The target is a cupin type-2 domain-containing protein from Cyanophyceae, and the sequence used here may be just one domain of it.

Target sequence: MTAIAPNNATFTTQLKTLIEYPASGVLSKVVLQDKACQYTLFCLAADTDISEHTAPRNATVNVIEGRGILTLEGKEIILEPGVFVFMPGSAPHSLKAEENLAFLLTFSENPKAN

Starting minibinder, 63 residues: QLPLIFPTDKLTSAEIGSELIEFDLVSKNKIEFTADGKKYTVEKGKSVKVTVDGKEYELEWLQ

Computed backbone of the complex, before any changes:
């Protein structure tokens, strides 16, 4: 089940109803995408460990359910329902799901330097 | 258009439009998948253009 809103239309959904946890690893669901922003629901199975990496785009994390640890620029942040995190582009981060963990991830488009 | 992002080789599947795409790690730095009956590969740190339900997406595997 996937919810992708039509372009230029108002859209509403109950994010908790979209949550599904795989047996291991990560399931993602694109909730909404336009030219500037992408809104993706991430569902991590308990004990999933995502190694440190960077992304070229600014991102936010909005935790919906579960618990985990986000290490962002060397600082540990406890992820639990209601936590909001902003990650600027190029900031190194890693993530461990202690429980089944679901969050909404928002990426924004950054213009490329020329 | 923003690419859809794979932050990790732990991504098991993604729902895009009406399709559930299941990813297969075929080597350390390469995944394969099928979308709308067409087979794709993407290498780590690269992207690929994928058509799902008549709409084009760019899927990017982050380093």
């Amino acid at each position: 089940m996937t919810a992708i809103a039509p372009n230029n239309a108002t859209f509403t959904t109950q994010l908790k109803t979209l949550i599904e946890y795989p047996a291991s690893g990560v399931l993602s669901k694109v909730v909404l995408q336009d030219k500037a922003c992408q809104y993706t629901l991430f569902c991590l199975a308990a004990d999933t460990d995502i190694s440190e990496h960077t992304a070229p785009r600014n991102a936010t994390v909005n935790v919906i359910e579960g618990r985990g640890i986000l290490t962002l620029e060397g600082k540990e942040i406890i992820l639990e329902p209601g936590v909001f995190v902003f990650m600027p582009g190029s900031a190194p981060h890693s993530l461990k799901a202690e429980e089944n963990l679901a969050f909404l991830l928002t990426f924004s488009e950054n213009p490329k330097a020329n | 258009q923003l690419p859809l992002i794979f932050p990790t080789d732990k991504l098991t599947s993604a729902e895009i439009g009406s399709e559930l795409i299941e990813f297969d790690l075929v080597s350390k730095n390469k995944i394969e998948f099928t979308a709308d009956g067409k087979k794709y590969t993407v290498e780590k740190g690269k992207s690929v253009k994928v058509t799902v339900d008549g709409k084009e997406y760019e899927l990017e595997w982050l380093q």

The site takes in the target's strand from V26 to V30, further strand residues such as Q38, F42, D49 and F107, and a loop from S51 to R57. The starting binder lays its second strand alongside V26 to V30, pairing backbone to backbone.

All structures and binding effects described here are predicted by computer, not measured in a laboratory. Each candidate is built from the best design so far, called the template, and compared with it. Substitutions are always in the binder.

## Position 3

Binder P3, in the first strand, rests against target R57 and hydrogen-bonds through its backbone to Q38. What does P to Y at position 3 do?

Predicted affinity stays about level, and the template is kept. The candidate has no reliable modelled pose, so the tyrosine's contacts are unknown.

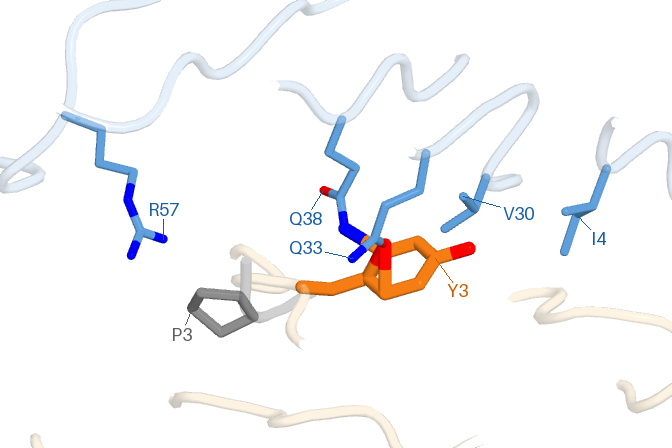
P to Y at position 3, with the old side chain gray, the new one orange, and target residues including Q38 and R57 blue. Each close-up shows one of several predicted models, with close polar atoms joined by dashes; the text follows the consensus of the predictions, so the two can differ.

## Positions 3, 11 and 14

Binder P3 meets target Q38 and R57, L11 leans on target V26, and A14 grazes target L27 and S28. What if P to Y at position 3 comes with L to P at position 11 and A to I at position 14?

This candidate is inferior by the score and is dropped. Its placement is uncertain, and no single substitution can be blamed.

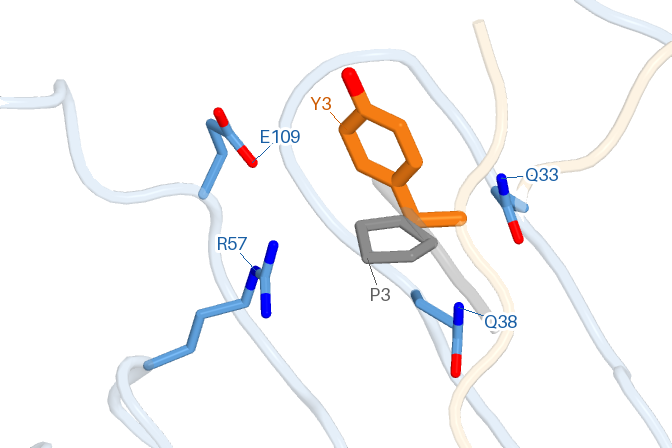
P to Y at position 3, laid onto the template's pose near target Q38 and R57.

## Position 2

Binder L2 nestles among target C37, Q38, R57, F107, S108 and E109, with a backbone hydrogen bond to Q33. How does L to E at position 2 fare?

Predicted affinity falls, so leucine stays. No dependable pose emerges, but partly burying a charge near target F107 and the acidic E109 is plausibly costly.

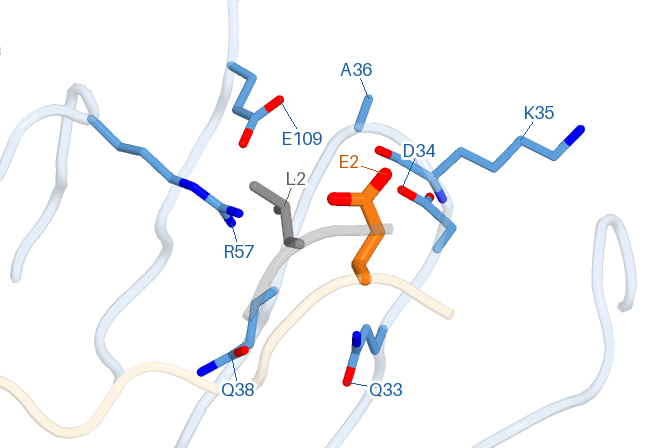
L to E at position 2, with target Q33, Q38, R57 and E109.

## Positions 8, 15 and 16

Binder T8 touches target I50, and I16 brushes target T2 and I4. Binder E15 pairs with the backbone of target S28 and V30, hydrogen-bonds to T2, and forms a salt bridge with K29 near the like-charged E20. What follows from T to V at position 8, E to R at position 15 and I to L at position 16?

By the score it is about a tie, and the template stands. R15 gains a salt bridge to target E20 but sits near K29, apparently trading one repulsion for another. V8 has no steady contact, L16 only skims target V30, and some contacts elsewhere disappear.

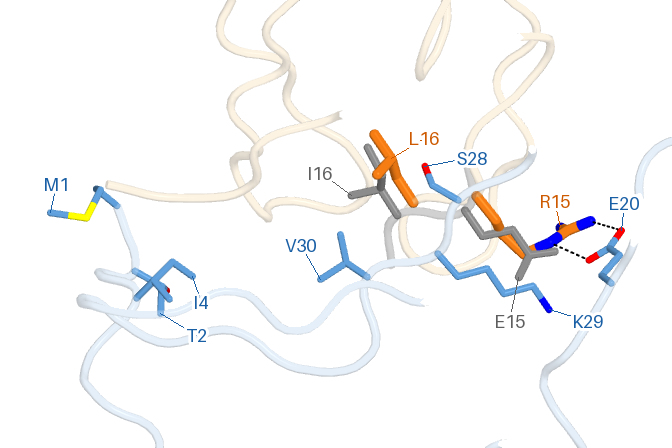
E to R at position 15 and I to L at position 16, with target E20, K29 and V30.

## Position 12

Binder T12 pairs with the backbone of target V26 and hydrogen-bonds to that of S24. Does T to S at position 12 matter?

Predicted affinity hardly moves, so threonine remains. Serine keeps the pairing and bonds to V26 in place of S24, suggesting that threonine's methyl group contributes little here.

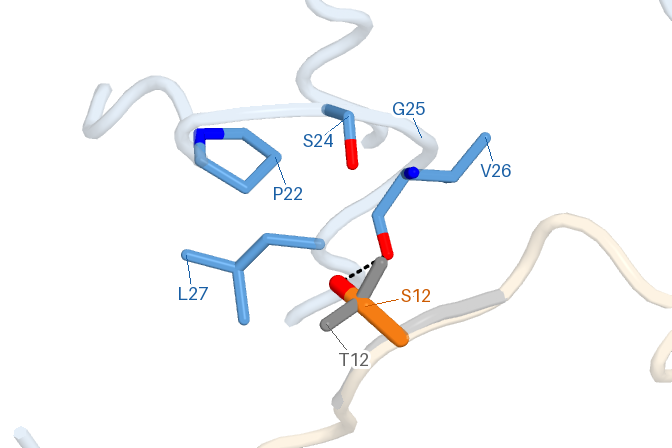
T to S at position 12, beside target S24, G25 and V26.

## Position 63

The binder's last residue, Q63, only just reaches target H53. What comes of Q to M at position 63?

The candidate is roughly equal by the score and is not adopted. Methionine settles against H53, while contacts elsewhere are gained around target Q38 and lost at T2, perhaps cancelling out.

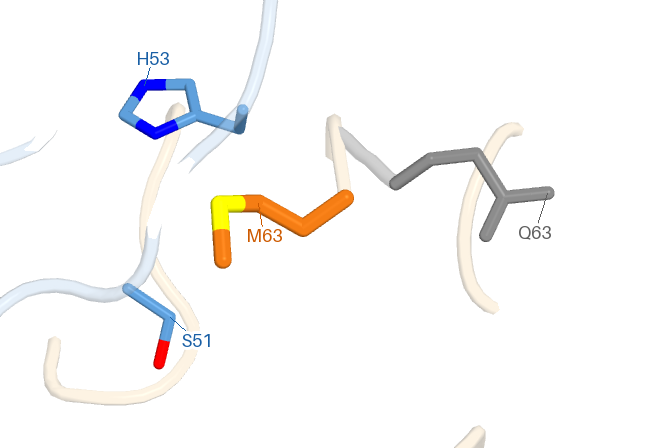
Q to M at position 63, with target S51 and H53.

## Positions 3, 11 and 12

Binder P3 still contacts target Q38 and R57, L11 touches target V26, and T12 bonds to target S24 and V26. What happens with P to Y at position 3, L to P at position 11 and T to S at position 12 together?

Predicted affinity rises sharply, and this becomes the template. The binder shifts on the target. Y3 hydrogen-bonds to target S28 and lies against V30, while P11 rests on target S24 and takes over the V26 backbone pairing from position 12. Binder L62 also reaches target H53.

Proline may stiffen the loop in a shape suited to the new pose. The gain seems to need the combination, however: Y3 and S12 each change little alone, and Y3 with P11 is inferior when the third substitution is I14.

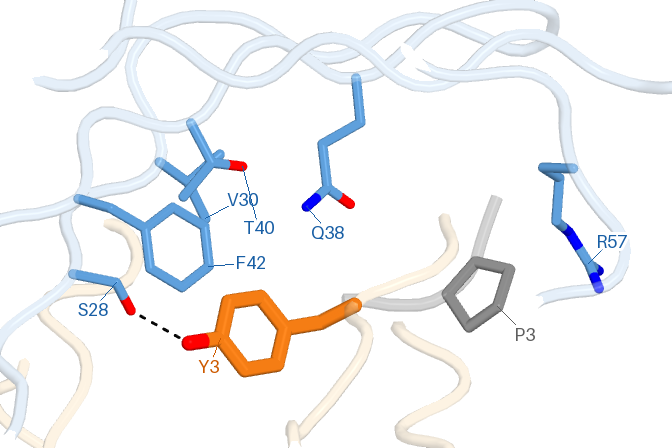
P to Y at position 3, with target S28, V30, Q38 and R57.

## Positions 7, 9 and 15

In this template, binder P7 contacts target S51 and H53, and D9 has no steady partner. Binder E15 pairs with target S28 and V30 and lies against K29. What about P to A at position 7, D to N at position 9 and E to V at position 15?

The candidate is superior by the score, and all three carry forward. A7 touches target V26, N9 stays free, and V15 keeps the glutamate's contacts. Binder Y3 picks up target P56, and I5 picks up target F42. Valine favors strands and removes a charge, which may help, though its share cannot be separated.

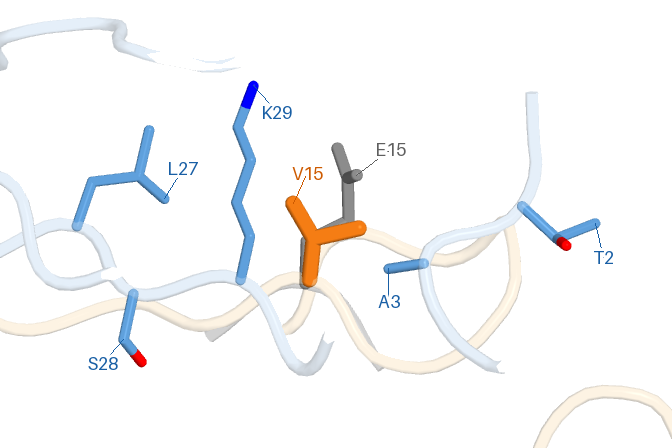
E to V at position 15, with target L27, S28 and K29.

## Positions 7, 8 and 14

Binder A7 touches target V26, T8 now pairs with the backbone of target D49 and hydrogen-bonds to S51, and A14 grazes target L27 and S28. How do A to P at position 7, T to E at position 8 and A to I at position 14 fare?

Predicted affinity falls steeply, and the template holds. With no trustworthy pose, disturbance of the loop beside target D49 is only a guess.

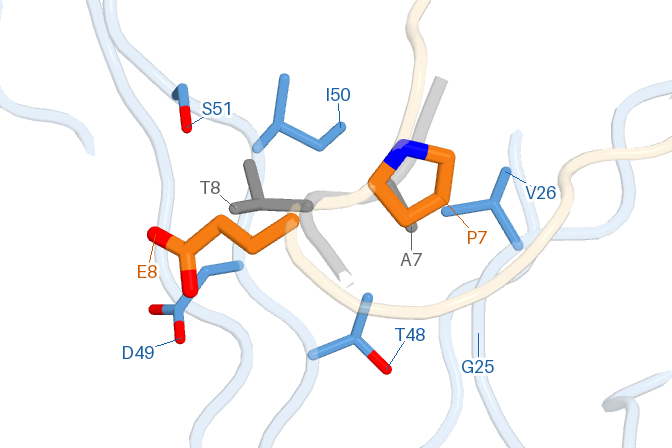
T to E at position 8 and A to P at position 7, laid onto the template's pose near target V26, D49 and S51.

## Positions 7, 8 and 14, with glutamine

Start from those same contacts. What if A to P at position 7 and T to E at position 8 come with A to Q at position 14?

This candidate is inferior by the score and is set aside. P7 touches target V26 and T48, E8 keeps bonds to target D49 and S51, and Q14 hydrogen-bonds to target S28 and reaches V30. These contacts do not readily explain the decline, although E8 lacks threonine's bond to the S51 backbone and puts an acid beside D49.

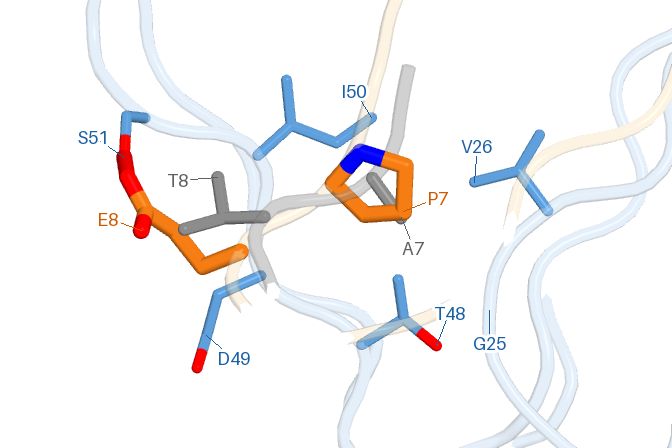
A to P at position 7 and T to E at position 8, with target V26, T48, D49 and S51.

## Positions 7, 11 and 14

Binder A7 and P11 both contact target V26, P11 also rests on target S24, and A14 skims target L27 and S28. What results from A to P at position 7, P to K at position 11 and A to V at position 14?

A large fall in predicted affinity leaves the template unchanged. The pose is unresolved; moving proline from position 11 to position 7 might stiffen the loop in an unhelpful place.

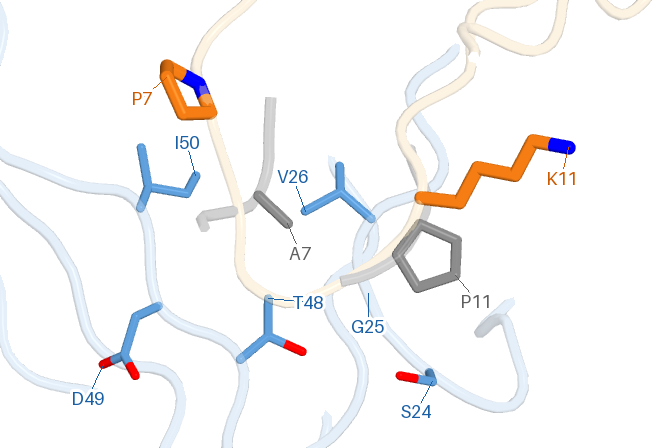
A to P at position 7 and P to K at position 11, laid onto the template's pose near target S24 and V26.

## Positions 3, 17 and 57

Binder Y3 now lies against target P56, R57 and F107, its backbone bonded to Q38. Binder G17 brushes target T2 and I4, and binder Y57 brushes target I4 and Q33. How do Y to W at position 3, G to L at position 17 and Y to L at position 57 compare?

The candidate is far inferior by the score and is discarded. It cannot be placed reliably. Tryptophan may be too bulky, or the loop may need glycine's flexibility.

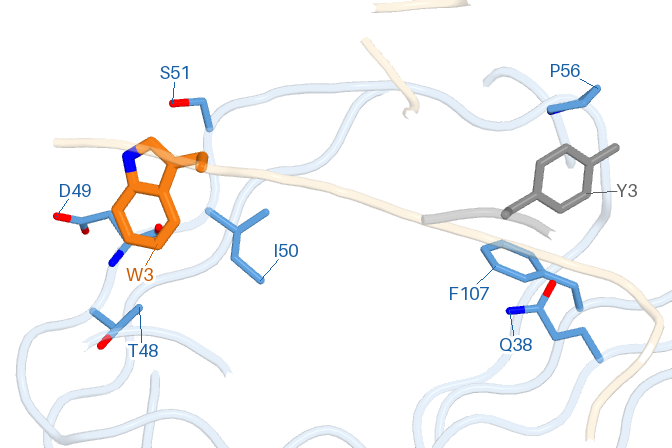
Y to W at position 3, laid onto the template's pose near target Q38, P56 and F107.

## Positions 3, 13 and 20

Binder Y3 has the contacts just described, S13 pairs with the backbone of target V26 and S28, and L20 scarcely reaches target L27. What do Y to L at position 3, S to T at position 13 and L to F at position 20 bring?

Predicted affinity falls a long way, and none is kept. T13 preserves the pairing and F20 meets target L27. L3 retains target R57 and F107 but loses P56 and the Q38 bond, while binder P11 leaves target S24. Losing the aromatic ring may matter, though it is not tested alone.

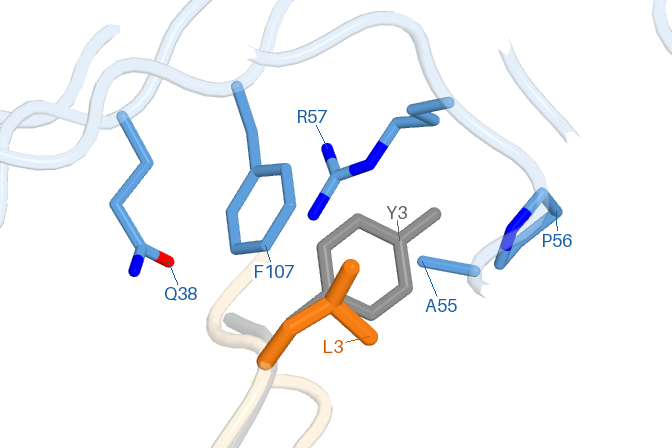
Y to L at position 3, with target Q38, P56, R57 and F107.

## Positions 8, 14 and 15

Binder T8 bonds to target D49 and S51, A14 grazes target L27 and S28, and V15 runs along target S28 to V30. What is the effect of T to E at position 8, A to I at position 14 and V to E at position 15?

By the score the result is far inferior, so the template stays. No pose is convincing, but the added negative charges could be unwelcome near the target's acidic residues.

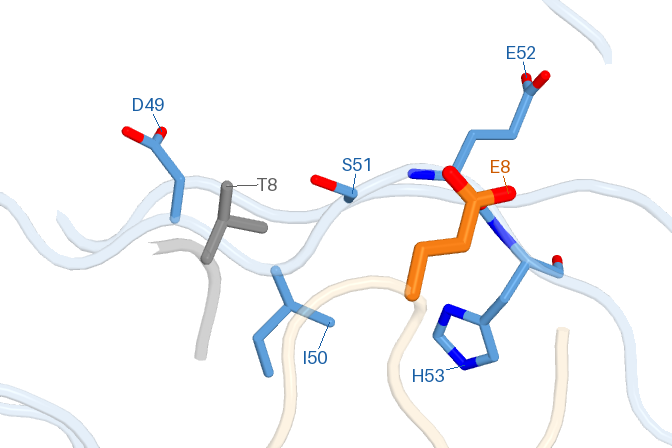
T to E at position 8, laid onto the template's pose near target D49, S51 and E52.

## Positions 8, 15 and 57

Binder T8 and V15 hold those same contacts, and Y57 lightly touches target I4 and Q33. Where do T to L at position 8, V to S at position 15 and Y to W at position 57 lead?

Predicted affinity falls heavily, and the candidate is rejected. Its contacts are uncertain. Leucine lacks threonine's hydroxyl and serine favors strands less than valine, so either could contribute.

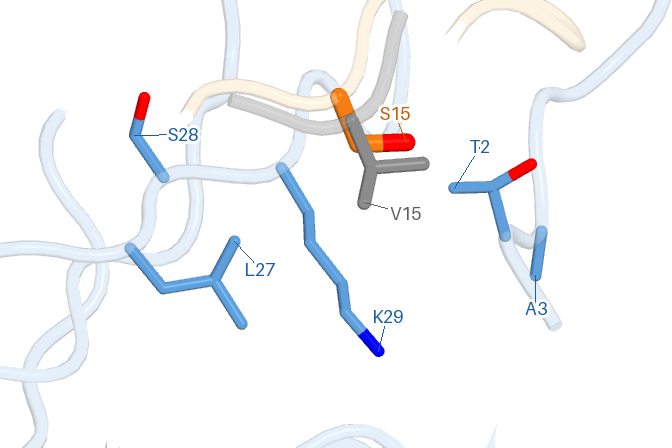
V to S at position 15, with target L27, S28 and K29.

## Position 14

Binder A14, in the second strand, makes only glancing contact with target L27 and S28. What does A to I at position 14 do alone?

Predicted affinity rises, and the candidate becomes the template. Isoleucine lies against target S28 and V30, and binder S13 gains a backbone hydrogen bond to S28. The larger, branched side chain probably fills spare room and steadies the strand pairing. Earlier losses involving I14 thus seem to reflect the accompanying residues.

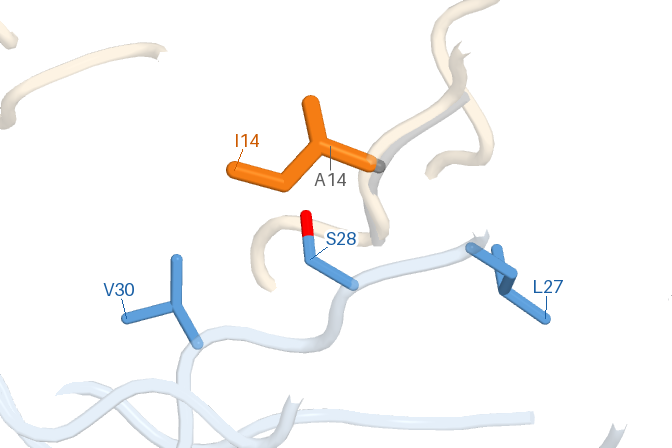
A to I at position 14, with target L27, S28 and V30.

## Position 8

Binder T8 pairs with target D49 and hydrogen-bonds to both the backbone and side chain of S51. How does T to E at position 8 fare alone?

It is far inferior by the score, so threonine stays. No reliable pose shows why, but a longer, negatively charged side chain probably suits the space beside D49 less well than a compact one bearing a hydroxyl. This fits the decline of every candidate carrying E8.

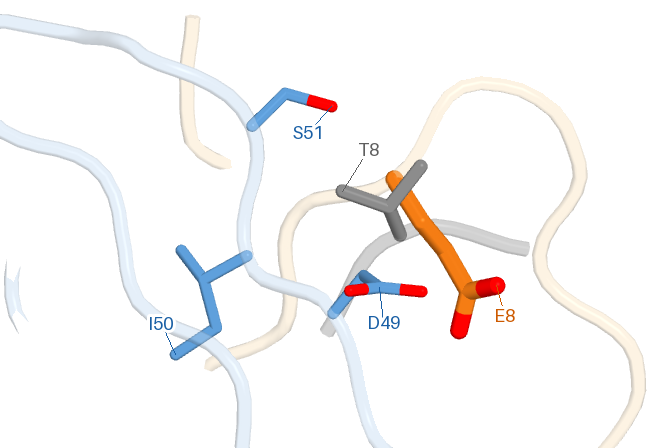
T to E at position 8, with target D49, I50 and S51.

## Positions 2, 11 and 55

Binder L2 sits against target V30 and Q38, P11 contacts target S24 and V26, and K55 just reaches target A5. What follows from L to F at position 2, P to D at position 11 and K to R at position 55?

Predicted affinity falls greatly, and the template is retained. The binder's placement is unclear. Both candidates that remove P11 do badly, consistent with a role in shaping the loop, but each carries other substitutions.

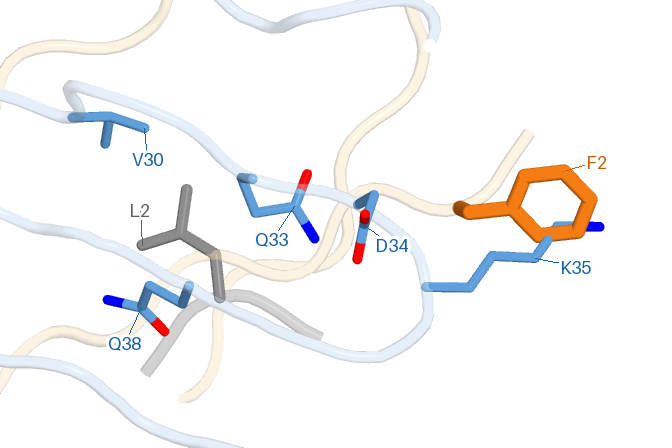
L to F at position 2, laid onto the template's pose near target V30, Q33 and Q38.

## What the target wants

The best design, far superior to the start by the score, carries Y3, A7, N9, P11, S12, I14 and V15: QLYLIFATNKPSSIVIGSELIEFDLVSKNKIEFTADGKKYTVEKGKSVKVTVDGKEYELEWLQ

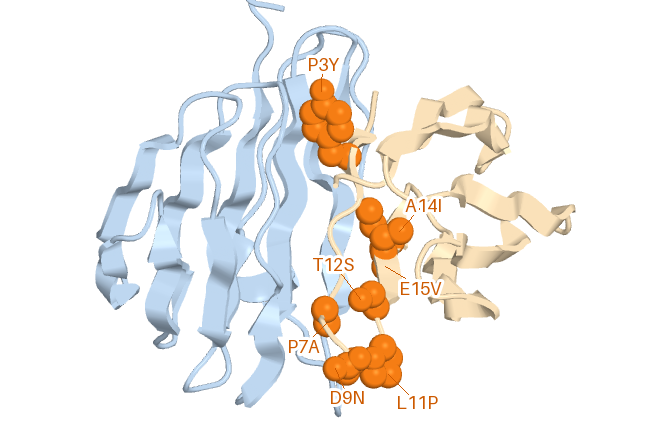
The final complex, with the target pale blue, the binder pale orange, and side chains that differ from the start as orange spheres.

In this confidently modelled interface, binder P11, S13 and V15 pair backbone to backbone with target V26, S28 and V30. Along that stretch the predictions favor a branched hydrophobic side chain, isoleucine, at position 14. They also favor proline at position 11 and valine at position 15, though that evidence comes from combined substitutions.

Elsewhere the predictions favor threonine at position 8 for target D49 and S51, and, less certainly, a small alanine at position 7 and tyrosine at position 3 against target P56, R57 and F107. Hydrophobic side chains add further contact: binder L2 on target V30 and Q38, I5 on target F42, I50 and F107, and L62 on target H53 and A55.

The predictions argue most clearly against glutamate at position 8 and, in the starting pose, at position 2. Candidates that replace Y3, P11 or V15, or restore P7, also lose predicted affinity, although always alongside other changes.